# Nanobody variants against a Lysobacter heavy-metal-associated domain

The target was a heavy-metal-associated domain-containing protein from Lysobacter.

Target sequence: MEFTIPVFRPDPDLDRIGEVLRSVDPAAVVDLHDGRLRVAGAFDLPSLVAALGAAGHEVALDQVSQLPSVCCGSCSG

Starting nanobody sequence: QLQLVESGGGLVQAGGSMRLSCAASRNIKHMEVGWHRQAPGKQRELVAKIFYRLTEYADSVKGRFTISRDNTKNTVYLQMNSLKVEDTAVYYCAALDFATHEQYWGQGTQVTVSS

Co-folded model of the target and the binder:
């Protein structure tokens, strides 16, 4: 699953954010793209917001955008 | 509303072991949970905290104390080994919900280490 999170300060600590996210999902990845954080991993919304807050990037649940999964069992792989 | 109830405290000889439990009234899976302690006349201090696989310990307890959690029981544990007289304090469980910015505290449990 992929999520987009707003950045409200100029220098998010991607190393720390990644460390905390991987404590929840060891395969999680994060980067900064077009002024927003992109997170990929196996999160539900409460766990993602909690991990971001634990890493010092506090956001509200309604500020996180989850990209819809359109794969429905016929995905190439 | 979240209720936290500590248990497992009591009297123990120096060098002994004790396990504290913090039972939550609802799911705490996404919260950071920690143990704090306050000795008489001193400020409350963080002892250990856990968030998913991340743990952090005060320097004074590293190697002696272990924090763990069982999300199926909504319970967090503090295993205390090699106890010292200076570990004597009231131990409090605290949970922090980063999504709501709410912090909850238990009532505390007394741990007394005698020499």
């Amino acid at each position: 699953m992929e999520f987009t999170i707003p950045v409200f300060r100029p220098d998010p600590d991607l190393d720390r954010i990644g460390e905390v996210l991987r404590s929840v999902d060891p395969a999680a990845v994060v980067d900064l793209h077009d002024g927003r954080l992109r997170v990929a991993g196996a999160f539900d919304l409460p766990s993602l917001v909690a991990a971001l807050g634990a890493a010092g990037h506090e956001v509200a649940l309604d500020q996180v955008s989850q990209l819809p999964s359109v794969c429905c069992g016929s995905c190439s792989g | 509303q979240l209720q936290l109830v500590e248990s497992g405290g009591g009297l123990v000889q120096a060098g002994g072991s004790m396990r504290l439990s913090c039972a939550a009234s609802r799911n705490i899976k996404h919260m950071e949970v920690g143990w704090h302690r306050q000795a008489p006349g001193k400020q409350r201090e963080l002892v250990a905290k856990i968030f998913y696989r991340l743990t952090e310990y005060a320097d004074s307890v590293k190697g002696r104390f272990t924090i763990s959690r069982d999300n199926t029981k909504n319970t967090v544990y503090l295993q205390m080994n090699s106890l010292k007289v200076e570990d004597t304090a009231v131990y409090y469980c605290a949970a922090l919900d980063f999504a709501t910015h709410e912090q909850y505290w238990g009532q505390g449990t007394q741990v007394t280490v005698s020499s």

All structures and binding effects here came from model predictions, so experiments might show something different.

## 1. F98Y

The F98Y swap in the binder's CDR3 left predicted binding essentially unchanged. Both rings rested against Ala50, Gly53 and Ala54, small residues on a target helix, and the added hydroxyl found no new partner. The starting design remained the current lead.

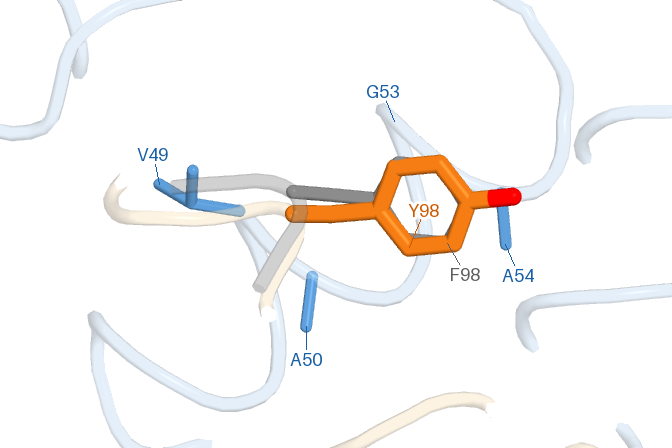
F98Y beside target Ala50, Gly53 and Ala54, with the old side chain gray, the new one orange and target residues blue. In every panel, a dashed line is a polar contact in that particular model; the text follows the consensus of the predictions, so the two can differ.

## 2. M31L + L54V + A99V

With M31L + L54V + A99V, predicted binding was stronger, and this variant became the current lead. In CDR3, Ala99 had only grazed target Val49, whereas Val99 sat against target Pro46, Val49 and Leu61. In CDR2, Val54 settled onto target Glu19 and Val20, which leucine had merely brushed. Position 31 in CDR1 had no steady contact either way.

Better nonpolar packing probably outweighed the contacts that binder Arg53 and His101 lost with target Pro26 and Glu58, respectively, though no single swap could be credited.

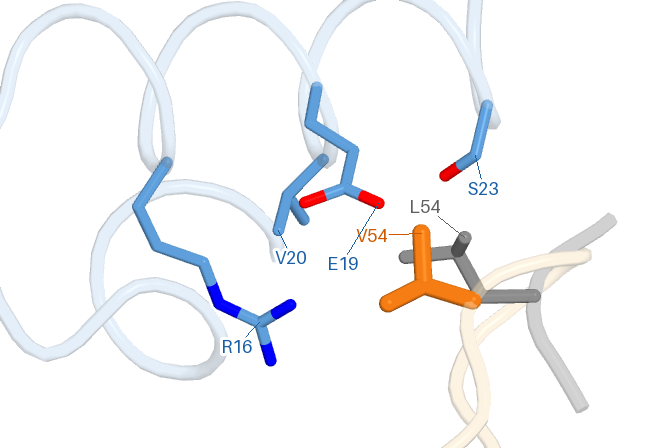
L54V with target Arg16, Glu19, Val20 and Ser23.

## 3. E32M + F51L + F98L + V99L

Combining E32M + F51L + F98L + V99L was predicted to weaken binding greatly, and the current lead was kept. The variant could not be placed reliably on the target. Beforehand, Phe51 in CDR2 had spanned target Val20 and Val24 on one helix and Ala50, Ala51 and Ala54 on another. Removing that ring along with binder Phe98 plausibly dismantled the core of the interface.

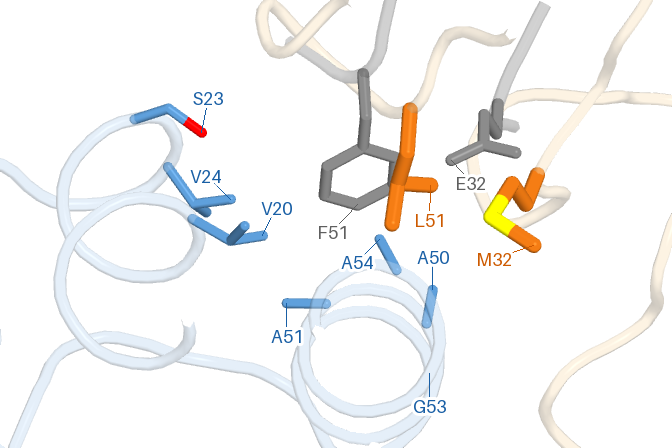
F51L and E32M near target Val20, Val24, Ala50, Ala51 and Ala54.

## 4. H30N

On its own, H30N made predicted binding much stronger and was carried forward. In the current lead, His30 of CDR1 had only skimmed target Ser47 and Ala50, while Asn30 fitted against that serine. A compact polar amide may have suited this spot better than a ring, but the modest contact change did not explain so large a gain.

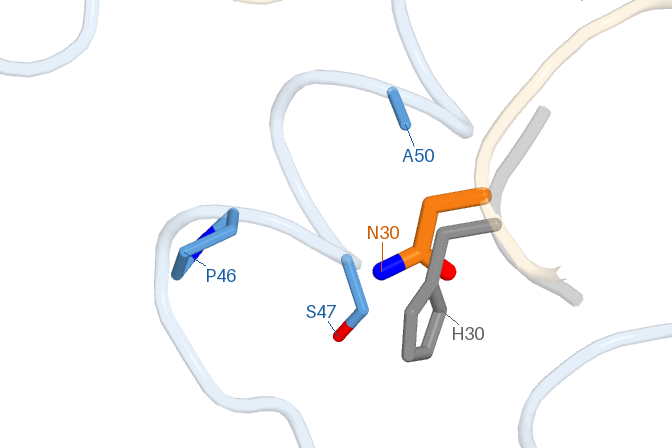
H30N next to target Pro46, Ser47 and Ala50.

## 5. K29I + N30L + E56D + E102R

Predicted binding was weaker with K29I + N30L + E56D + E102R, so the set was dropped. Leu30 lay against target Pro46 as well as Ser47, but lacked asparagine's polar group. Asp56 in CDR2 preserved the salt bridge to target Arg16, and binder positions 29 and 102 made no steady contact. Elsewhere, binder Arg53 lost a hydrogen bond to the backbone of target Arg22. Giving up Asn30 was one plausible cause.

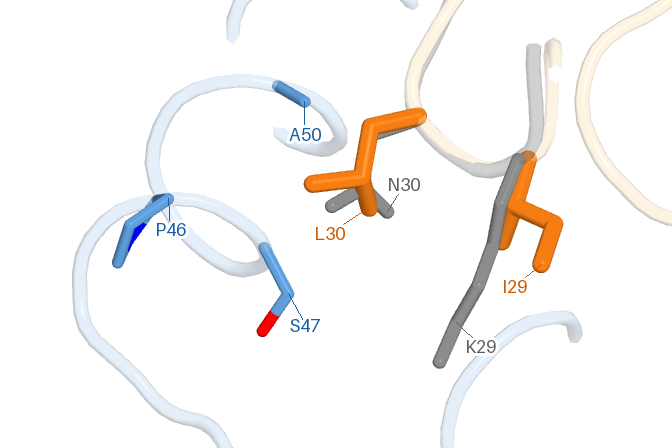
N30L and K29I, shown with target Pro46, Ser47 and Ala50.

## 6. F98Y

Repeated on the current lead, F98Y made no appreciable difference to predicted binding and was not kept. Tyr98 retained phenylalanine's contacts with target Gly53, Ala54 and Glu58 but let go of Ala50. Either flat ring appeared adequate for this surface.

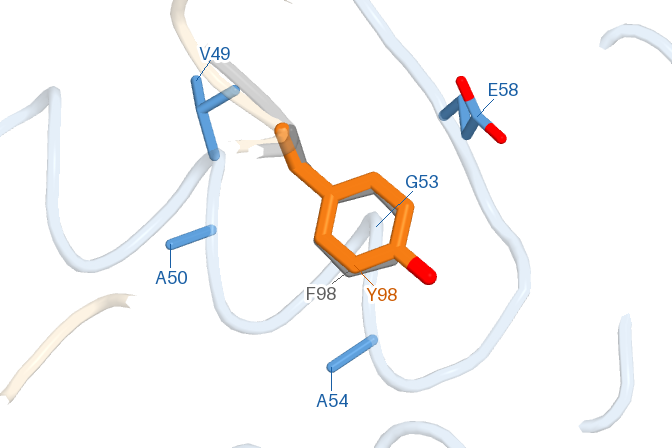
F98Y alongside target Ala50, Gly53, Ala54 and Glu58.

## 7. F51I

The single swap F51I was predicted to weaken binding sharply and was discarded. Phe51 had reached target Val20, Val24, Ala50, Ala51 and Ala54, whereas Ile51 reached only Ala54. Binder Tyr52 picked up target Ala51 without making up the loss. Hydrophobicity alone seemed insufficient here, since the shorter, branched side chain no longer bridged the helices.

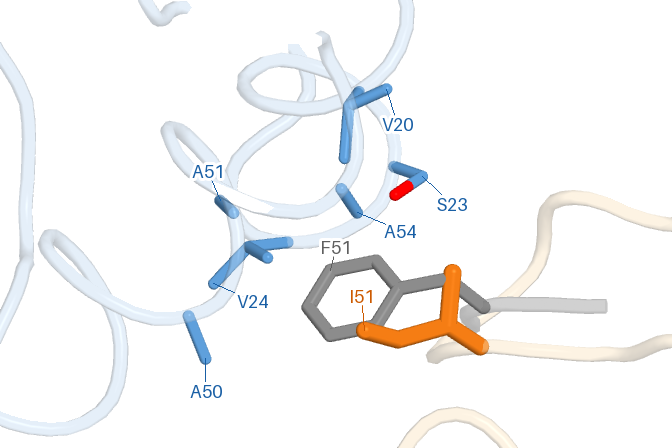
F51I among target Val20, Val24, Ala50, Ala51 and Ala54.

## 8. N30Y + F51Y + F98N + V99M

For N30Y + F51Y + F98N + V99M, predicted binding was far weaker, and the current lead stood. No trustworthy bound arrangement emerged, so the new contacts were unknown. Possible causes included a hydroxyl in Phe51's nonpolar site, the missing ring at binder position 98, and extra bulk near target Ser47 and Val49.

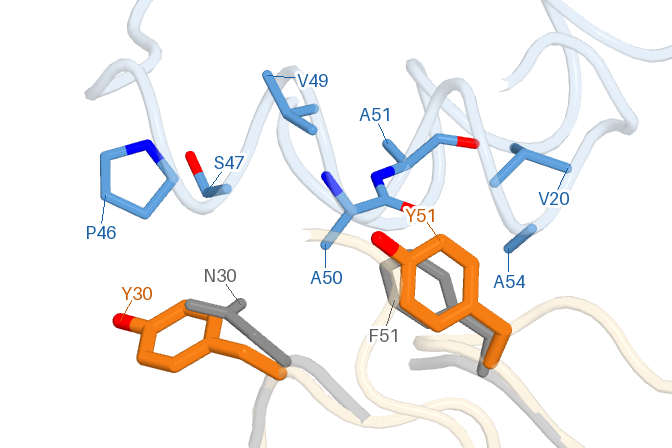
F51Y and N30Y laid onto the earlier design's pose, near target Val20, Ser47, Ala50 and Ala54.

## 9. R53K

After R53K, predicted binding was about the same, and arginine stayed. Arg53 in CDR2 had hydrogen-bonded to the backbone of target Arg22 and leaned on Ser23, while lysine only brushed that serine. Losing these contacts cost little, suggesting that they carried little of the interface.

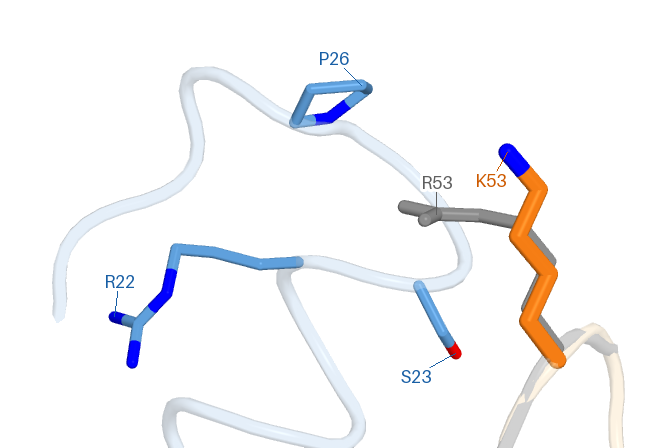
R53K near target Arg22, Ser23 and Pro26.

## 10. N30H + F98Y + H101R

The N30H + F98Y + H101R variant was predicted to weaken binding and was set aside. His30 gave up asparagine's contact with target Ser47 and only grazed Ala50. Tyr98 behaved as in variant 6, and binder position 101 stayed at the fringe of target Glu58 and Val59. Because F98Y alone had been neutral and H30N strongly favorable, the return to histidine was the likeliest cause.

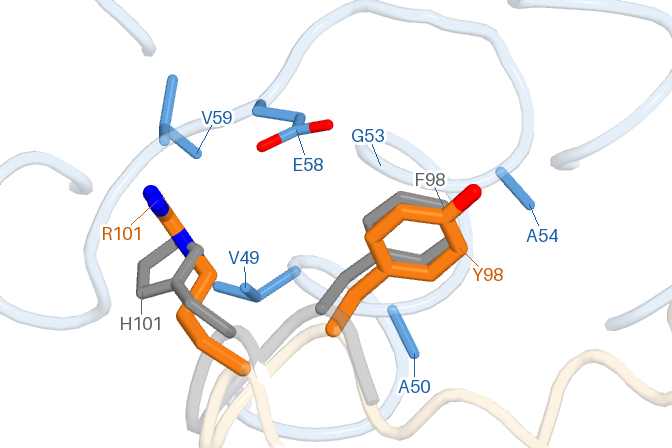
F98Y and H101R with target Gly53, Ala54, Glu58 and Val59.

## 11. F51L + Y52F + F98H

Together, F51L + Y52F + F98H left predicted binding much weaker, and none was retained. Leu51 held target Ala50 and Ala54 but lost Val20, Val24 and Ala51. Meanwhile, Phe52 extended onto target Ser47, Ala50 and Ala51, His98 hydrogen-bonded to target Glu58, and binder Asn30 gained a hydrogen bond to target Ser47. These additions apparently could not replace the ring at position 51, consistent with variant 7.

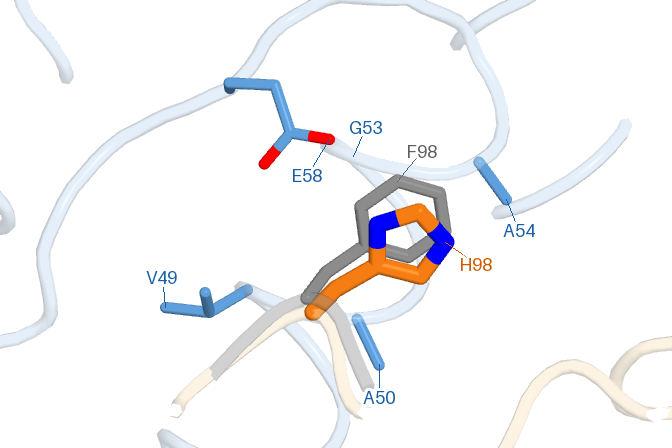
F98H beside target Ala50, Gly53, Ala54 and Glu58.

## 12. E56D + L96R + F98Y

E56D + L96R + F98Y was predicted to strengthen binding and became the current lead. Leu96 in CDR3 had made no steady contact, but Arg96 formed a salt bridge with Glu58 in a target loop. Asp56 still paired with target Arg16, and Tyr98 covered target Gly53, Ala54 and Glu58. The new charge pair was the most plausible source of the gain, although L96R was never tested alone.

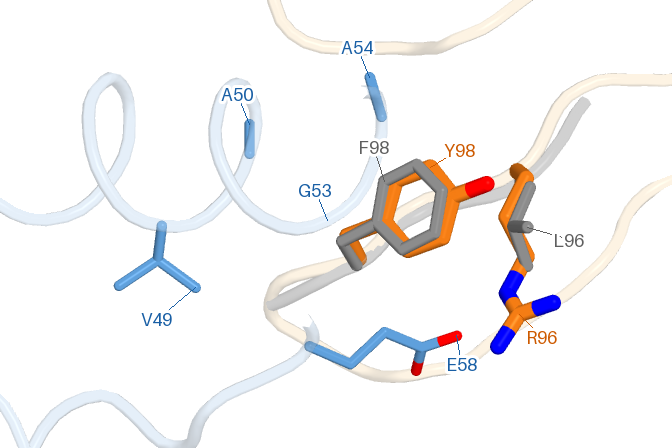
F98Y and L96R near target Gly53, Ala54 and Glu58.

## 13. V54Y

With V54Y, predicted binding held level, so valine remained. Tyrosine met the same target residues, Glu19 and Val20. The site seemed to have room for a larger side chain without rewarding it.

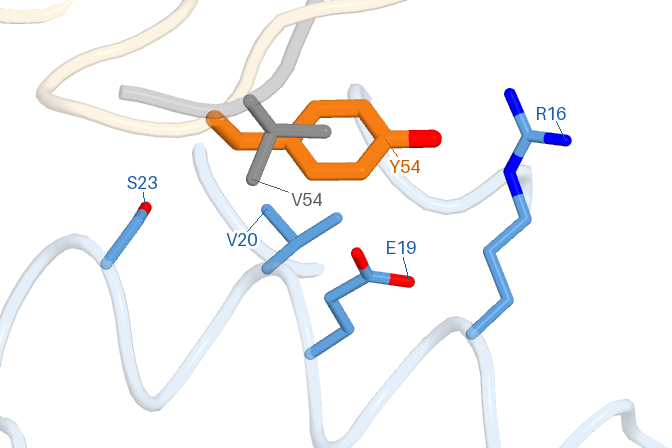
V54Y next to target Arg16, Glu19, Val20 and Ser23.

## 14. F51N + Y52M + V99L

Introducing F51N + Y52M + V99L made predicted binding far weaker, leaving the current lead in place. The modelled complex was too uncertain to give contacts. A small polar residue in Phe51's hydrophobic site was the main suspect. Disturbing Tyr52's contact with target Ser23 and Val24, or Val99's nonpolar fit, could also have contributed.

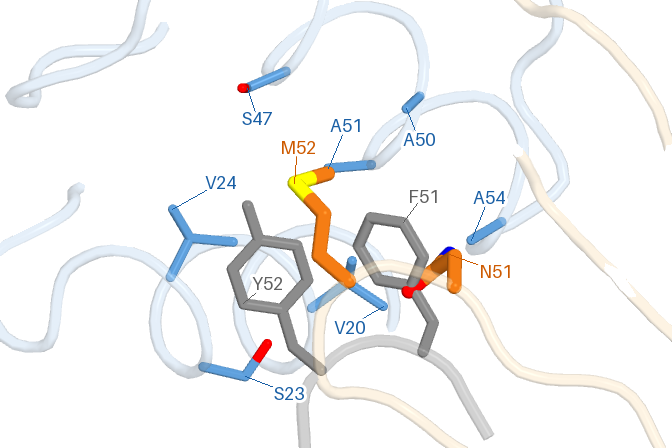
F51N and Y52M with target Val20, Ser23, Val24, Ala51 and Ala54.

## 15. K29I

K29I had no evident effect on predicted binding and was not adopted. Neither lysine nor isoleucine at this CDR1 position engaged the target steadily, which probably explained why removing the charge mattered so little.

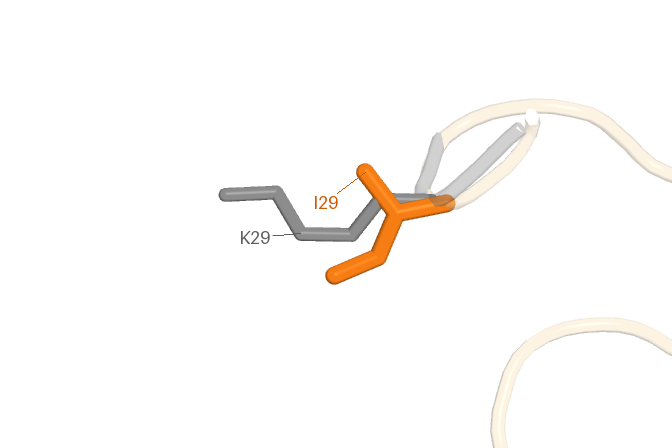
K29I, with no target residue close enough to be drawn.

## 16. K29I + R53A + T100E + H101R

For K29I + R53A + T100E + H101R, predicted binding was stronger, and the variant took over as the current lead. Ala53 lost arginine's hydrogen bond to the backbone of target Arg22 and only skimmed Ser23. Arg101 brushed target Val59 and Ala60 instead of Glu58, while binder positions 29 and 100 had no lasting contact. The contacts did not explain the gain.

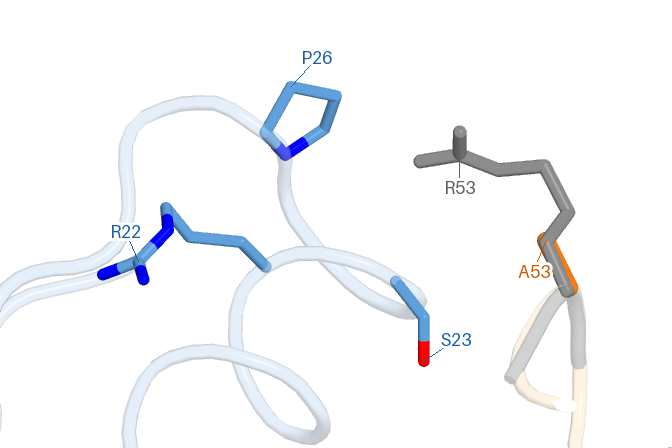
R53A beside target Arg22, Ser23 and Pro26.

## The final design and what the predictions favored

Variant 16 was the best overall, with a confidently modelled interface and far stronger predicted binding than the start. It carried K29I + H30N + M31L + R53A + L54V + E56D + L96R + F98Y + A99V + T100E + H101R.

Final sequence: QLQLVESGGGLVQAGGSMRLSCAASRNIINLEVGWHRQAPGKQRELVAKIFYAVTDYADSVKGRFTISRDNTKNTVYLQMNSLKVEDTAVYYCAARDYVEREQYWGQGTQVTVSS

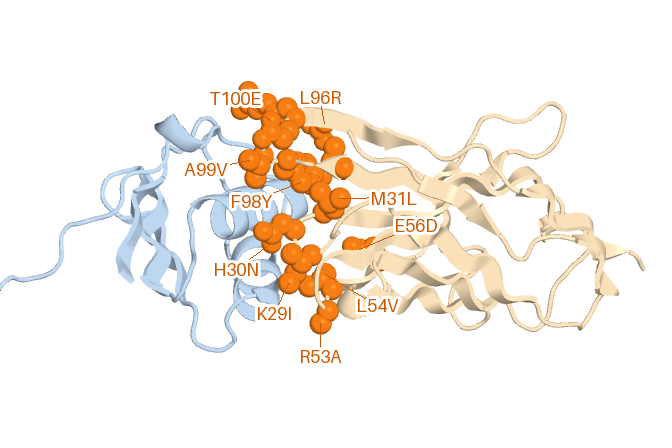
The whole final complex, with the target pale blue, the binder pale orange and side chains that differ from the start as orange spheres.

The predictions most clearly favored phenylalanine at binder position 51, bridging the valines and alanines of the target's helices, and a compact polar asparagine at position 30, against target Ser47. Around these, the favored binders placed Tyr52 on target Ser23 and Val24, and Val99 on target Pro46, Val49 and Leu61. Position 98 accepted phenylalanine or tyrosine over target Gly53 and Ala54, and position 54 accepted valine or tyrosine. Complementary charges completed the interface, with an acid at binder position 56 for target Arg16 and arginine at 96 for target Glu58. Binder positions 29 and 53 appeared tolerant.

The main thing to avoid was replacing Phe51: every variant that did so had far weaker predicted binding, although only isoleucine was tested alone. Variants with larger residues at 30, leucine or methionine at 99, or leucine, asparagine or histidine at 98 also fared worse, but among these only histidine at 30 was compared in isolation.